The target is a Cupin type-2 domain-containing protein from Pseudomonadota.

Target sequence: MTQTTTSHAEGAHFERGLRAFFEYRDLGIAKATEGAFGAHVIRGIPGEHATGQWHTHDLPFQMFFVLKGWVRFEYEDIGEKTFKAGDCCYQPRLVKHREIEHSDDVEILEITGPAEFETKVVPAPASAAAAE

Starting minibinder, 73 residues: GKTLVEYLAKAAKDGEARKKIEKVDKSYQKAKKTGKKTDFNMTDAERLWKLLKKKGFNDSAAMLSKLVDELLN

Folding the sequences together gives this model.
Amino acid sequence: MTQTTTSHAEGAHFERGLRAFFEYRDLGIAKATEGAFGAHVIRGIPGEHATGQWHTHDLPFQMFFVLKGWVRFEYEDIGEKTFKAGDCCYQPRLVKHREIEHSDDVEILEITGPAEFETKVVPAPASAAAAE
Amino acid sequence: GKTLVEYLAKAAKDGEARKKIEKVDKSYQKAKKTGKKTDFNMTDAERLWKLLKKKGFNDSAAMLSKLVDELLN
């Protein structure tokens, strides 16, 4: 049985991820739930932008909620969508999507189940291929 | 071209890291040869990156990040 776990924004540490355009603040949820759920705050790096590659996540559950700024994604099923502070998205398992751009000040809460998952770079979906 | 073992030579001295570096290098070299980004195994790259950070190979992690961005841009 795990304890109540907290994370406070003041003095929080952000780390670079594998891709250079975002930083991640771990919220301690993966450890507290022994991997059942993950959560982190994603922060944009000014002047750094996603490369627009299509990918999928093998995730039973993934959502994000925009805390600050905005982000623009493209999804194989609903097309381009811009999410501003207060907006959220549930991303279905294996949905093809790509990040297009984000504001310099973007911050996003992302929650996943489980905490670890596989990501694959995939070809653009048929719905998007003609536009390229 | 130059292999990931060569780019990440400091980390490649560690046996566990070397095994993951060699695994990622296979799909890295394939993607470079074919020009197809989908040939690159992102999951393996993410796992290697996490291991490098866990073991304190921060310069190697930064180099891996740079190389992945160059491949996928």

None of these binders has been made or tested, so every structure and binding outcome is a prediction.

Is there any binding benefit from changing the binder's Lys37 to Ile, Trp49 to Tyr and Asp69 to Ile?

No benefit is predicted, and no harm. Ile37 settles against the target's Val121, and Tyr49 adds hydrogen bonds to the backbone of target Arg16 and Gly17. Ile69, however, gives up a salt bridge to target Arg19 and a hydrogen bond to the backbone of neighboring Ala20. Gains and losses may cancel, and the starting design remains the current lead.

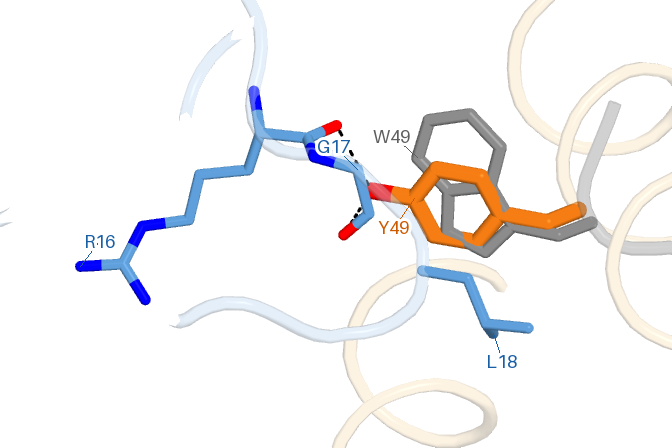
Trp49 to Tyr beside target Arg16, Gly17 and Leu18, with the old side chain gray, the new one orange and target residues blue. The close-ups each come from a single predicted structure, whose polar contacts are dashed; some don't hold up in repeat predictions, and the text doesn't count them.

Would a variant with Met42 to Tyr, Ser65 to Met and Leu72 to Ser bind more weakly than the current lead, or more strongly?

More weakly, by prediction, so it is set aside. The original residues touch the target's Thr119, Leu18 and Arg19, respectively. The variant cannot be placed reliably on the target, which leaves its contacts unknown.

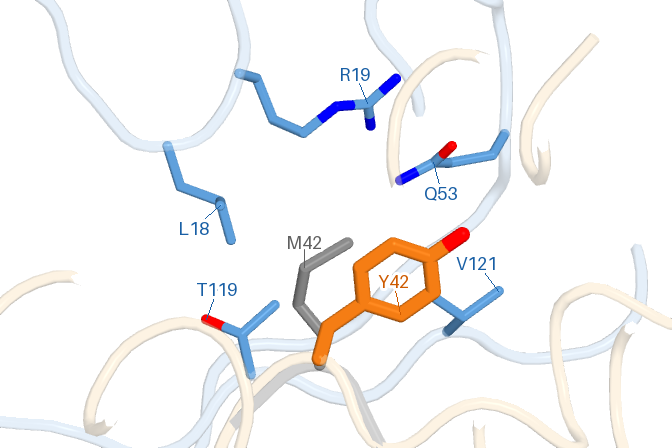
Met42 to Tyr, overlaid on the earlier design's pose, near target Leu18, Thr119 and Val121.

What is the predicted effect of Trp49 to Phe on binding?

Positive, and this variant becomes the current lead. Both rings lie against the target's Arg16, Gly17 and Leu18, and the binder's Ser65 stops packing against that leucine. No new contact explains the gain, though the smaller, wholly nonpolar ring may fit this loop more comfortably.

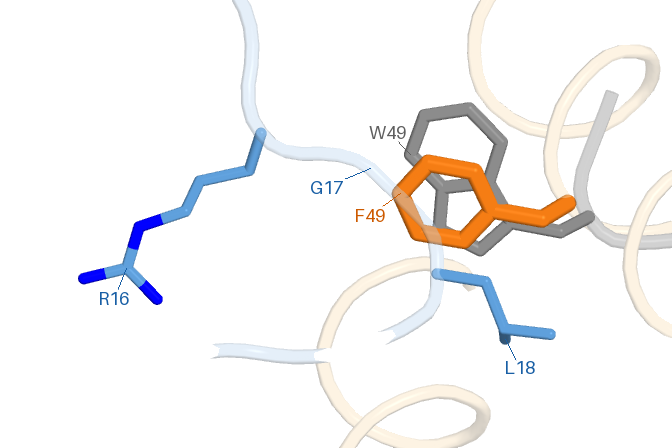
Trp49 to Phe beside target Arg16, Gly17 and Leu18.

Does binding gain anything from Lys37 to Gln, Glu46 to Met and Leu72 to Phe?

Yes, a benefit is predicted, and all three carry forward. Phe72 keeps leucine's contact with target Arg19 and also reaches the target's Gln53 and Val121, with a backbone hydrogen bond to that glutamine. Position 46 shifts from target Leu18 to Thr119, while position 37 still only grazes the surface. The ring's broader reach is a plausible contributor, but its effect is not isolated.

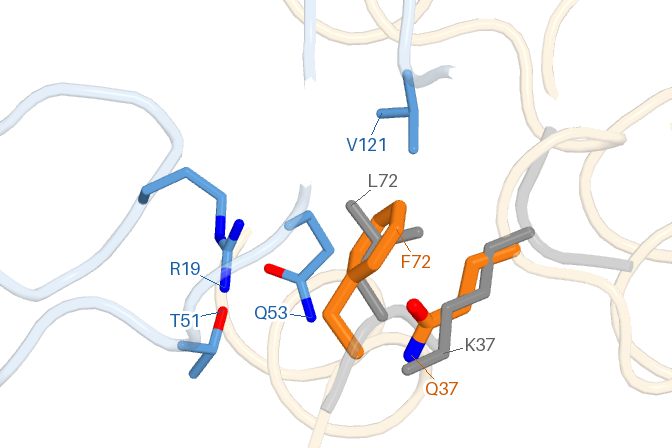
Leu72 to Phe and Lys37 to Gln with target Arg19, Thr51, Gln53 and Val121.

Would Leu8 to Phe weaken binding relative to the current lead, or strengthen it?

Probably neither, as the two are predicted to be roughly equal. Position 8 lies in a binder loop, where neither side chain makes lasting contact with the target. Leu8 stays.

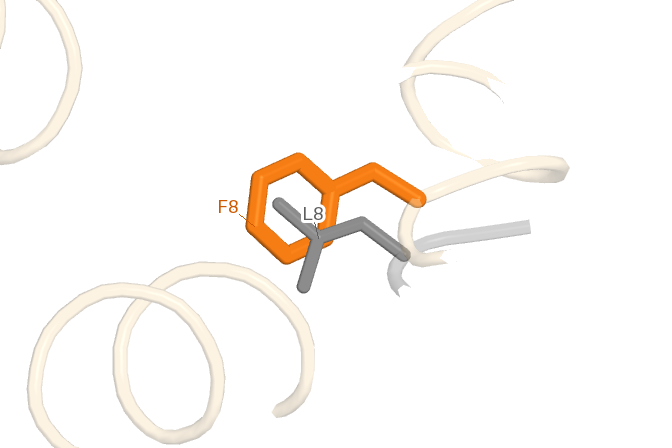
Leu8 to Phe, with no target residue near enough to draw.

How are Met42 to Ile and Ser65 to Gln expected to affect binding?

Positively, and both join the current lead. In helix 3, Ile42 touches target Thr119 as well as Val121, where methionine now meets only the latter. In helix 4, Gln65 hydrogen bonds to the target backbone at Gly17 instead of Leu18 and rests against target Ala20. A branched hydrophobe may suit the strand, and a longer polar side chain the loop, although binder Thr43 loses a backbone-to-backbone hydrogen bond with target Thr119.

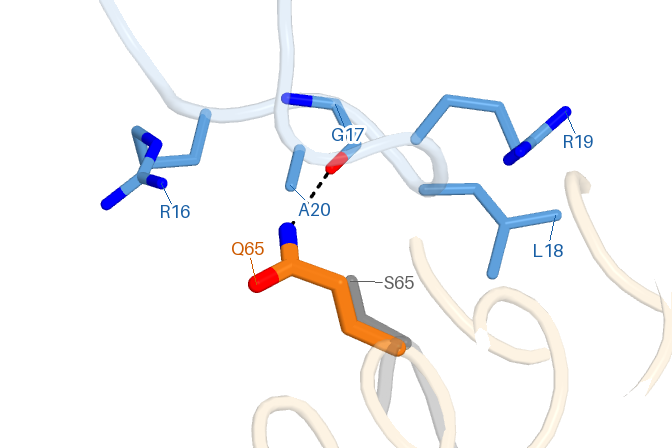
Ser65 to Gln along the target loop from Arg16 to Ala20.

Is there any benefit from Thr38 to Ser, Val68 to Ile and Phe72 to Leu?

None. The set is a large predicted liability and is dropped. Ser38 only brushes the target's Val121, Val122 and Pro123, where threonine sits snugly. Leu72 keeps the backbone hydrogen bond but no longer packs against target Gln53 or Val121. Ile68 meets target Leu18 just as valine does, so thinner packing at the other two positions is the likelier cause.

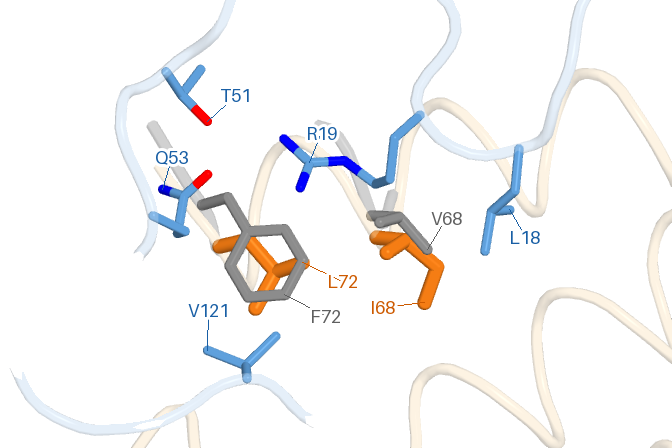
Phe72 to Leu and Val68 to Ile with target Leu18, Arg19, Gln53 and Val121.

Would binding be weaker or stronger with Gln37 to Ser, Ile42 to Phe and Met46 to Gln?

Weaker is the prediction, and the current lead stands. Ser37 loses the hydrogen bond that Gln37 now makes to target Gln53, while Gln46 offers a more polar side chain to target Leu18, methionine's present partner. Phe42 adds contacts with the target's Leu18 and Arg19, so touching more residues evidently does not ensure a better design.

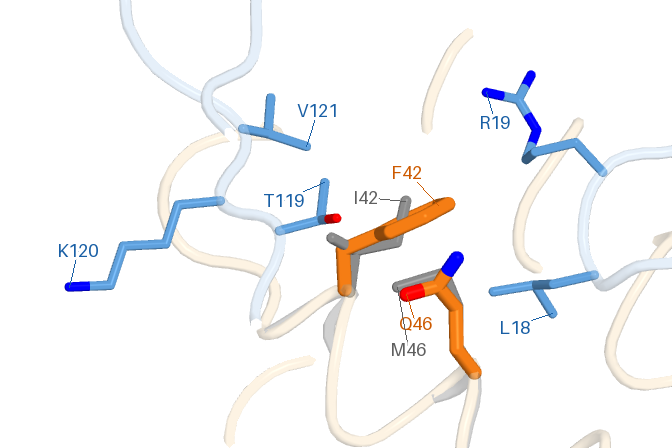
Ile42 to Phe and Met46 to Gln with target Leu18, Arg19, Thr119 and Val121.

What is the modelled effect of Gln37 to Glu, Ile42 to Tyr and Gln65 to Leu, in brief?

Strongly negative, so none is kept. The two glutamines hydrogen bond to target Gln53 and the backbone of target Gly17, respectively, and Ile42 sits against the target strand. No dependable bound structure emerges for the variant. Leucine's inability to form a side-chain hydrogen bond may matter, as may tyrosine's bulk.

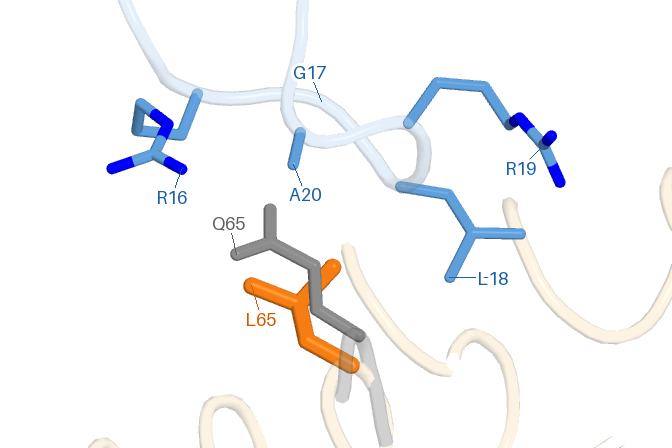
Gln65 to Leu beside target residues Arg16 through Ala20.

Does any binding advantage come from Ile42 to Thr, Gln65 to Trp and Phe72 to Ser?

None. Predicted binding is far worse, and the current lead is unchanged. The variant's placement is uncertain, but the changes remove two hydrophobic partners of target Val121 and the amide that bonds to target Gly17. Small polar side chains at 42 and 72 may be unable to supply that packing.

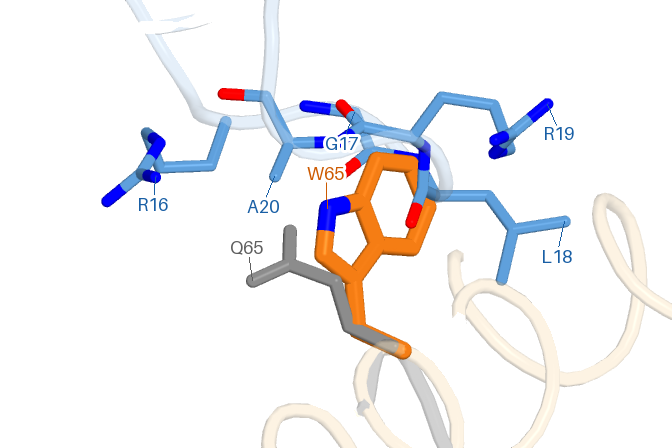
Gln65 to Trp, superimposed on the earlier design's pose, beside target Arg16 through Ala20.

Would the variant with Met46 to Asn, Gln65 to Phe and Phe72 to Trp hold the target less tightly, or more?

Far less tightly, according to the prediction, and it is discarded. Met46 normally covers target Leu18, Gln65 bonds to the same loop, and Phe72 spans target Arg19, Gln53 and Val121. Larger rings might crowd these sites, but without a trustworthy model of the complex that remains a guess.

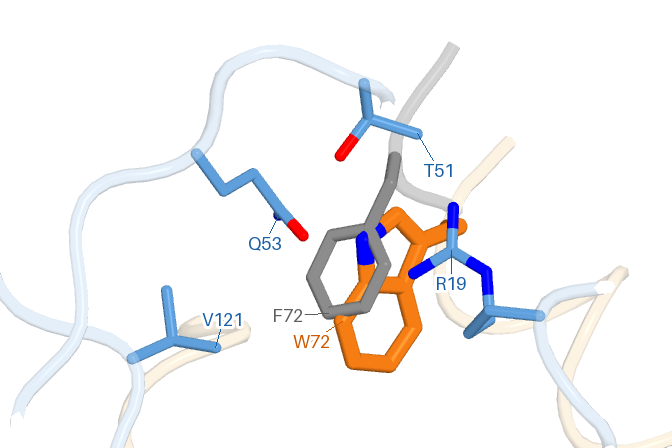
Phe72 to Trp with target Arg19, Thr51, Gln53 and Val121.

Put briefly, what do Thr43 to Arg and Asp69 to Asn do to predicted binding?

The effect is very negative, and neither is adopted. Thr43 lies against target Glu118 and hydrogen bonds to the backbone of target Thr119, while Asp69 pairs with target Arg19. Neutral asparagine cannot make that salt bridge, and arginine may be too long to stand in for threonine. The new contacts cannot be modelled with confidence.

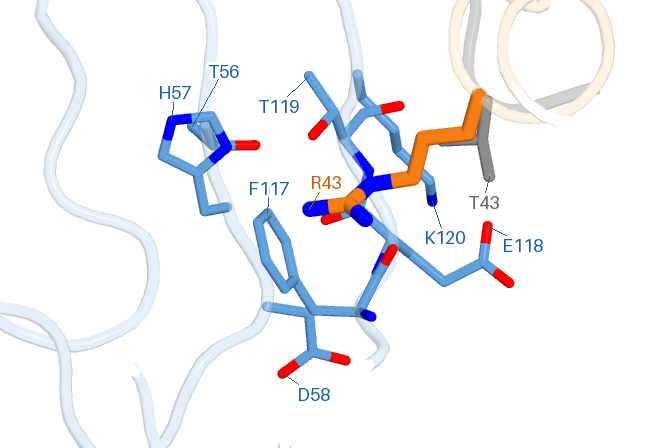
Thr43 to Arg, laid over the earlier design's pose, near target Phe117, Glu118 and Thr119.

Is anything gained from Gln65 to Val and Phe72 to Met?

No, the pair is a predicted liability and is left behind. Val65 touches target Leu18 but gives up the hydrogen bond to target Gly17 and the contact with target Ala20. Met72 reaches the same partners as phenylalanine. The cost could lie in the missing bond, in trading a rigid ring for a flexible chain, or in both.

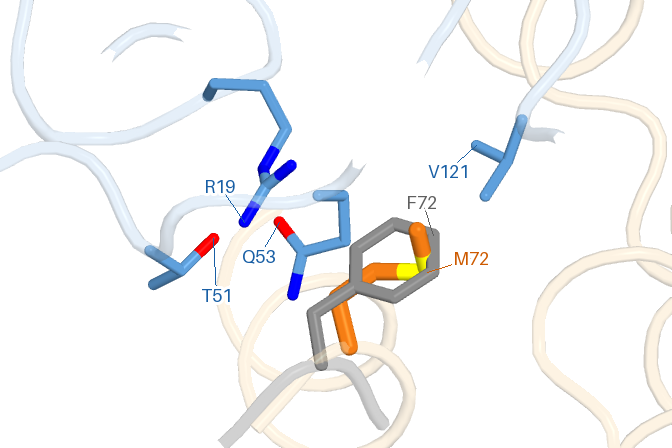
Phe72 to Met with target Arg19, Thr51, Gln53 and Val121.

Would Tyr28 to Phe, Lys53 to Arg and Ala62 to Phe give weaker binding than the current lead, or stronger?

Stronger, by prediction, and all three are kept. None of the old residues contacts the target steadily. Arg53 in helix 3 now forms a salt bridge with target Glu15, Phe62 in helix 4 leans on target Arg16, and binder Ala45 gains contact with target Leu18. Phe28 in helix 2 stays out of the interface. A wider footprint on the loop probably helps, though no single change can be credited.

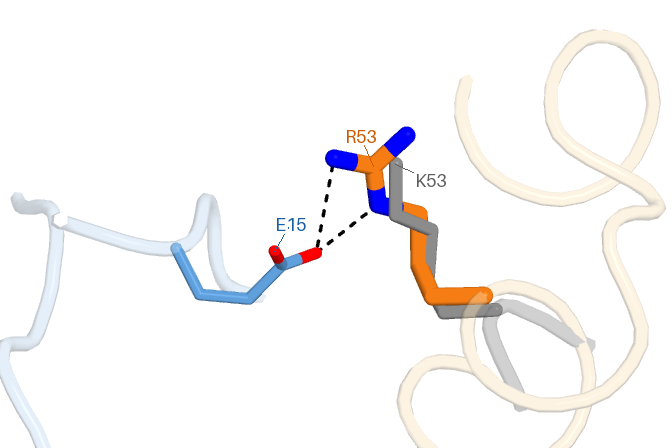
Lys53 to Arg with target Glu15.

What, in short, is the computed effect of Ile42 to Phe, Phe49 to Tyr and Phe62 to Glu?

Sharply negative, so the current lead holds. Phe42 adds contact with target Arg19, and Tyr49 hydrogen bonds to the backbone of target Arg16 and Gly17. Glu62, despite its complementary charge, loses touch with that Arg16, and binder Ala45 parts from target Leu18. Lost packing or a poorer fit of the new rings may outweigh the added bonds.

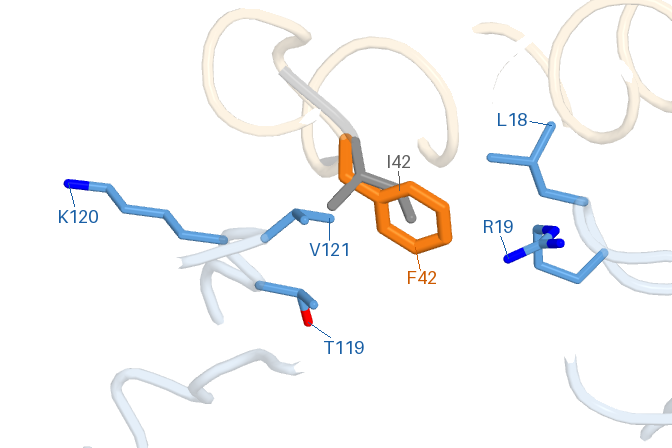
Ile42 to Phe among target Leu18, Arg19, Thr119 and Val121.

Is there a binding benefit from Ile42 to Leu, Thr43 to Leu and Phe49 to Ser?

None. A large loss is predicted, and the changes are not kept. The variant has no reliable bound arrangement. It alters the shape facing target Leu18, Thr119 and Val121, removes Thr43's hydroxyl, and strips away the ring covering target Arg16 through Leu18, any of which could contribute.

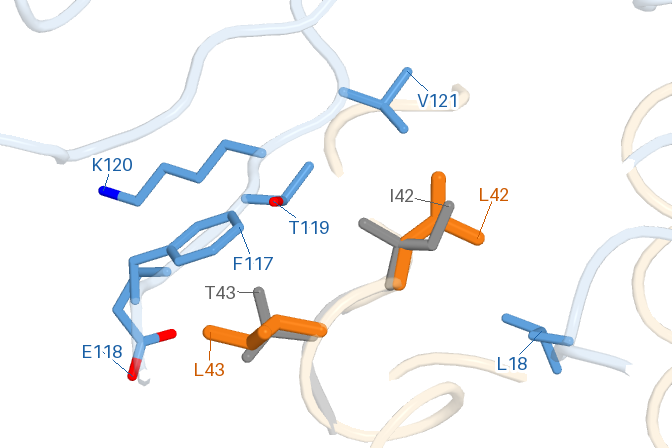
Ile42 to Leu and Thr43 to Leu, placed on the earlier design's pose, near target Leu18, Glu118, Thr119 and Val121.

Which design comes out best overall?

It is the one carrying Phe28, Gln37, Ile42, Met46, Phe49, Arg53, Phe62, Gln65 and Phe72. It is predicted to bind far better than the start, with a confidently modelled interface.

Its sequence: GKTLVEYLAKAAKDGEARKKIEKVDKSFQKAKKTGKQTDFNITDAMRLFKLLRKKGFNDSAFMLQKLVDELFN

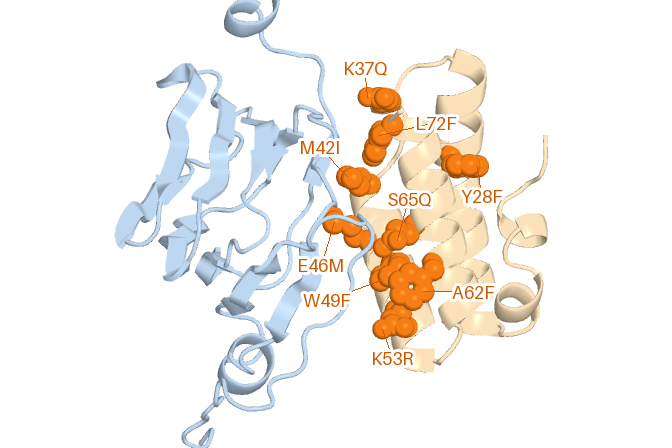
The whole final complex, with the target pale blue, the binder pale orange and side chains that differ from the start as orange spheres.

What does this target want from a binder?

The predictions favor nonpolar cover for the target's Leu18, supplied by binder Ile42, Ala45, Met46, Phe49, Leu64 and Val68. Phenylalanine is preferred to tryptophan at 49, the only gain traced to a single change. Phenylalanine also appears to suit position 62, against target Arg16, and position 72, across target Arg19, Gln53 and Val121.

Around this core, the favored design uses Gln65 and Thr43 to hydrogen bond to the target backbone, and Thr38 to pack along target Val121 through Pro123. Binder Asp69, Arg53 and Arg47 pair with the target's Arg19, Glu15 and Glu118, respectively.

The predictions disfavor variants with aromatic rings at 42, hydrophobic residues at 65, serine at 38 or 49, or replacements for Thr43 or Phe72. Those changes all come in combinations, so each is a caution whose individual cost is unknown.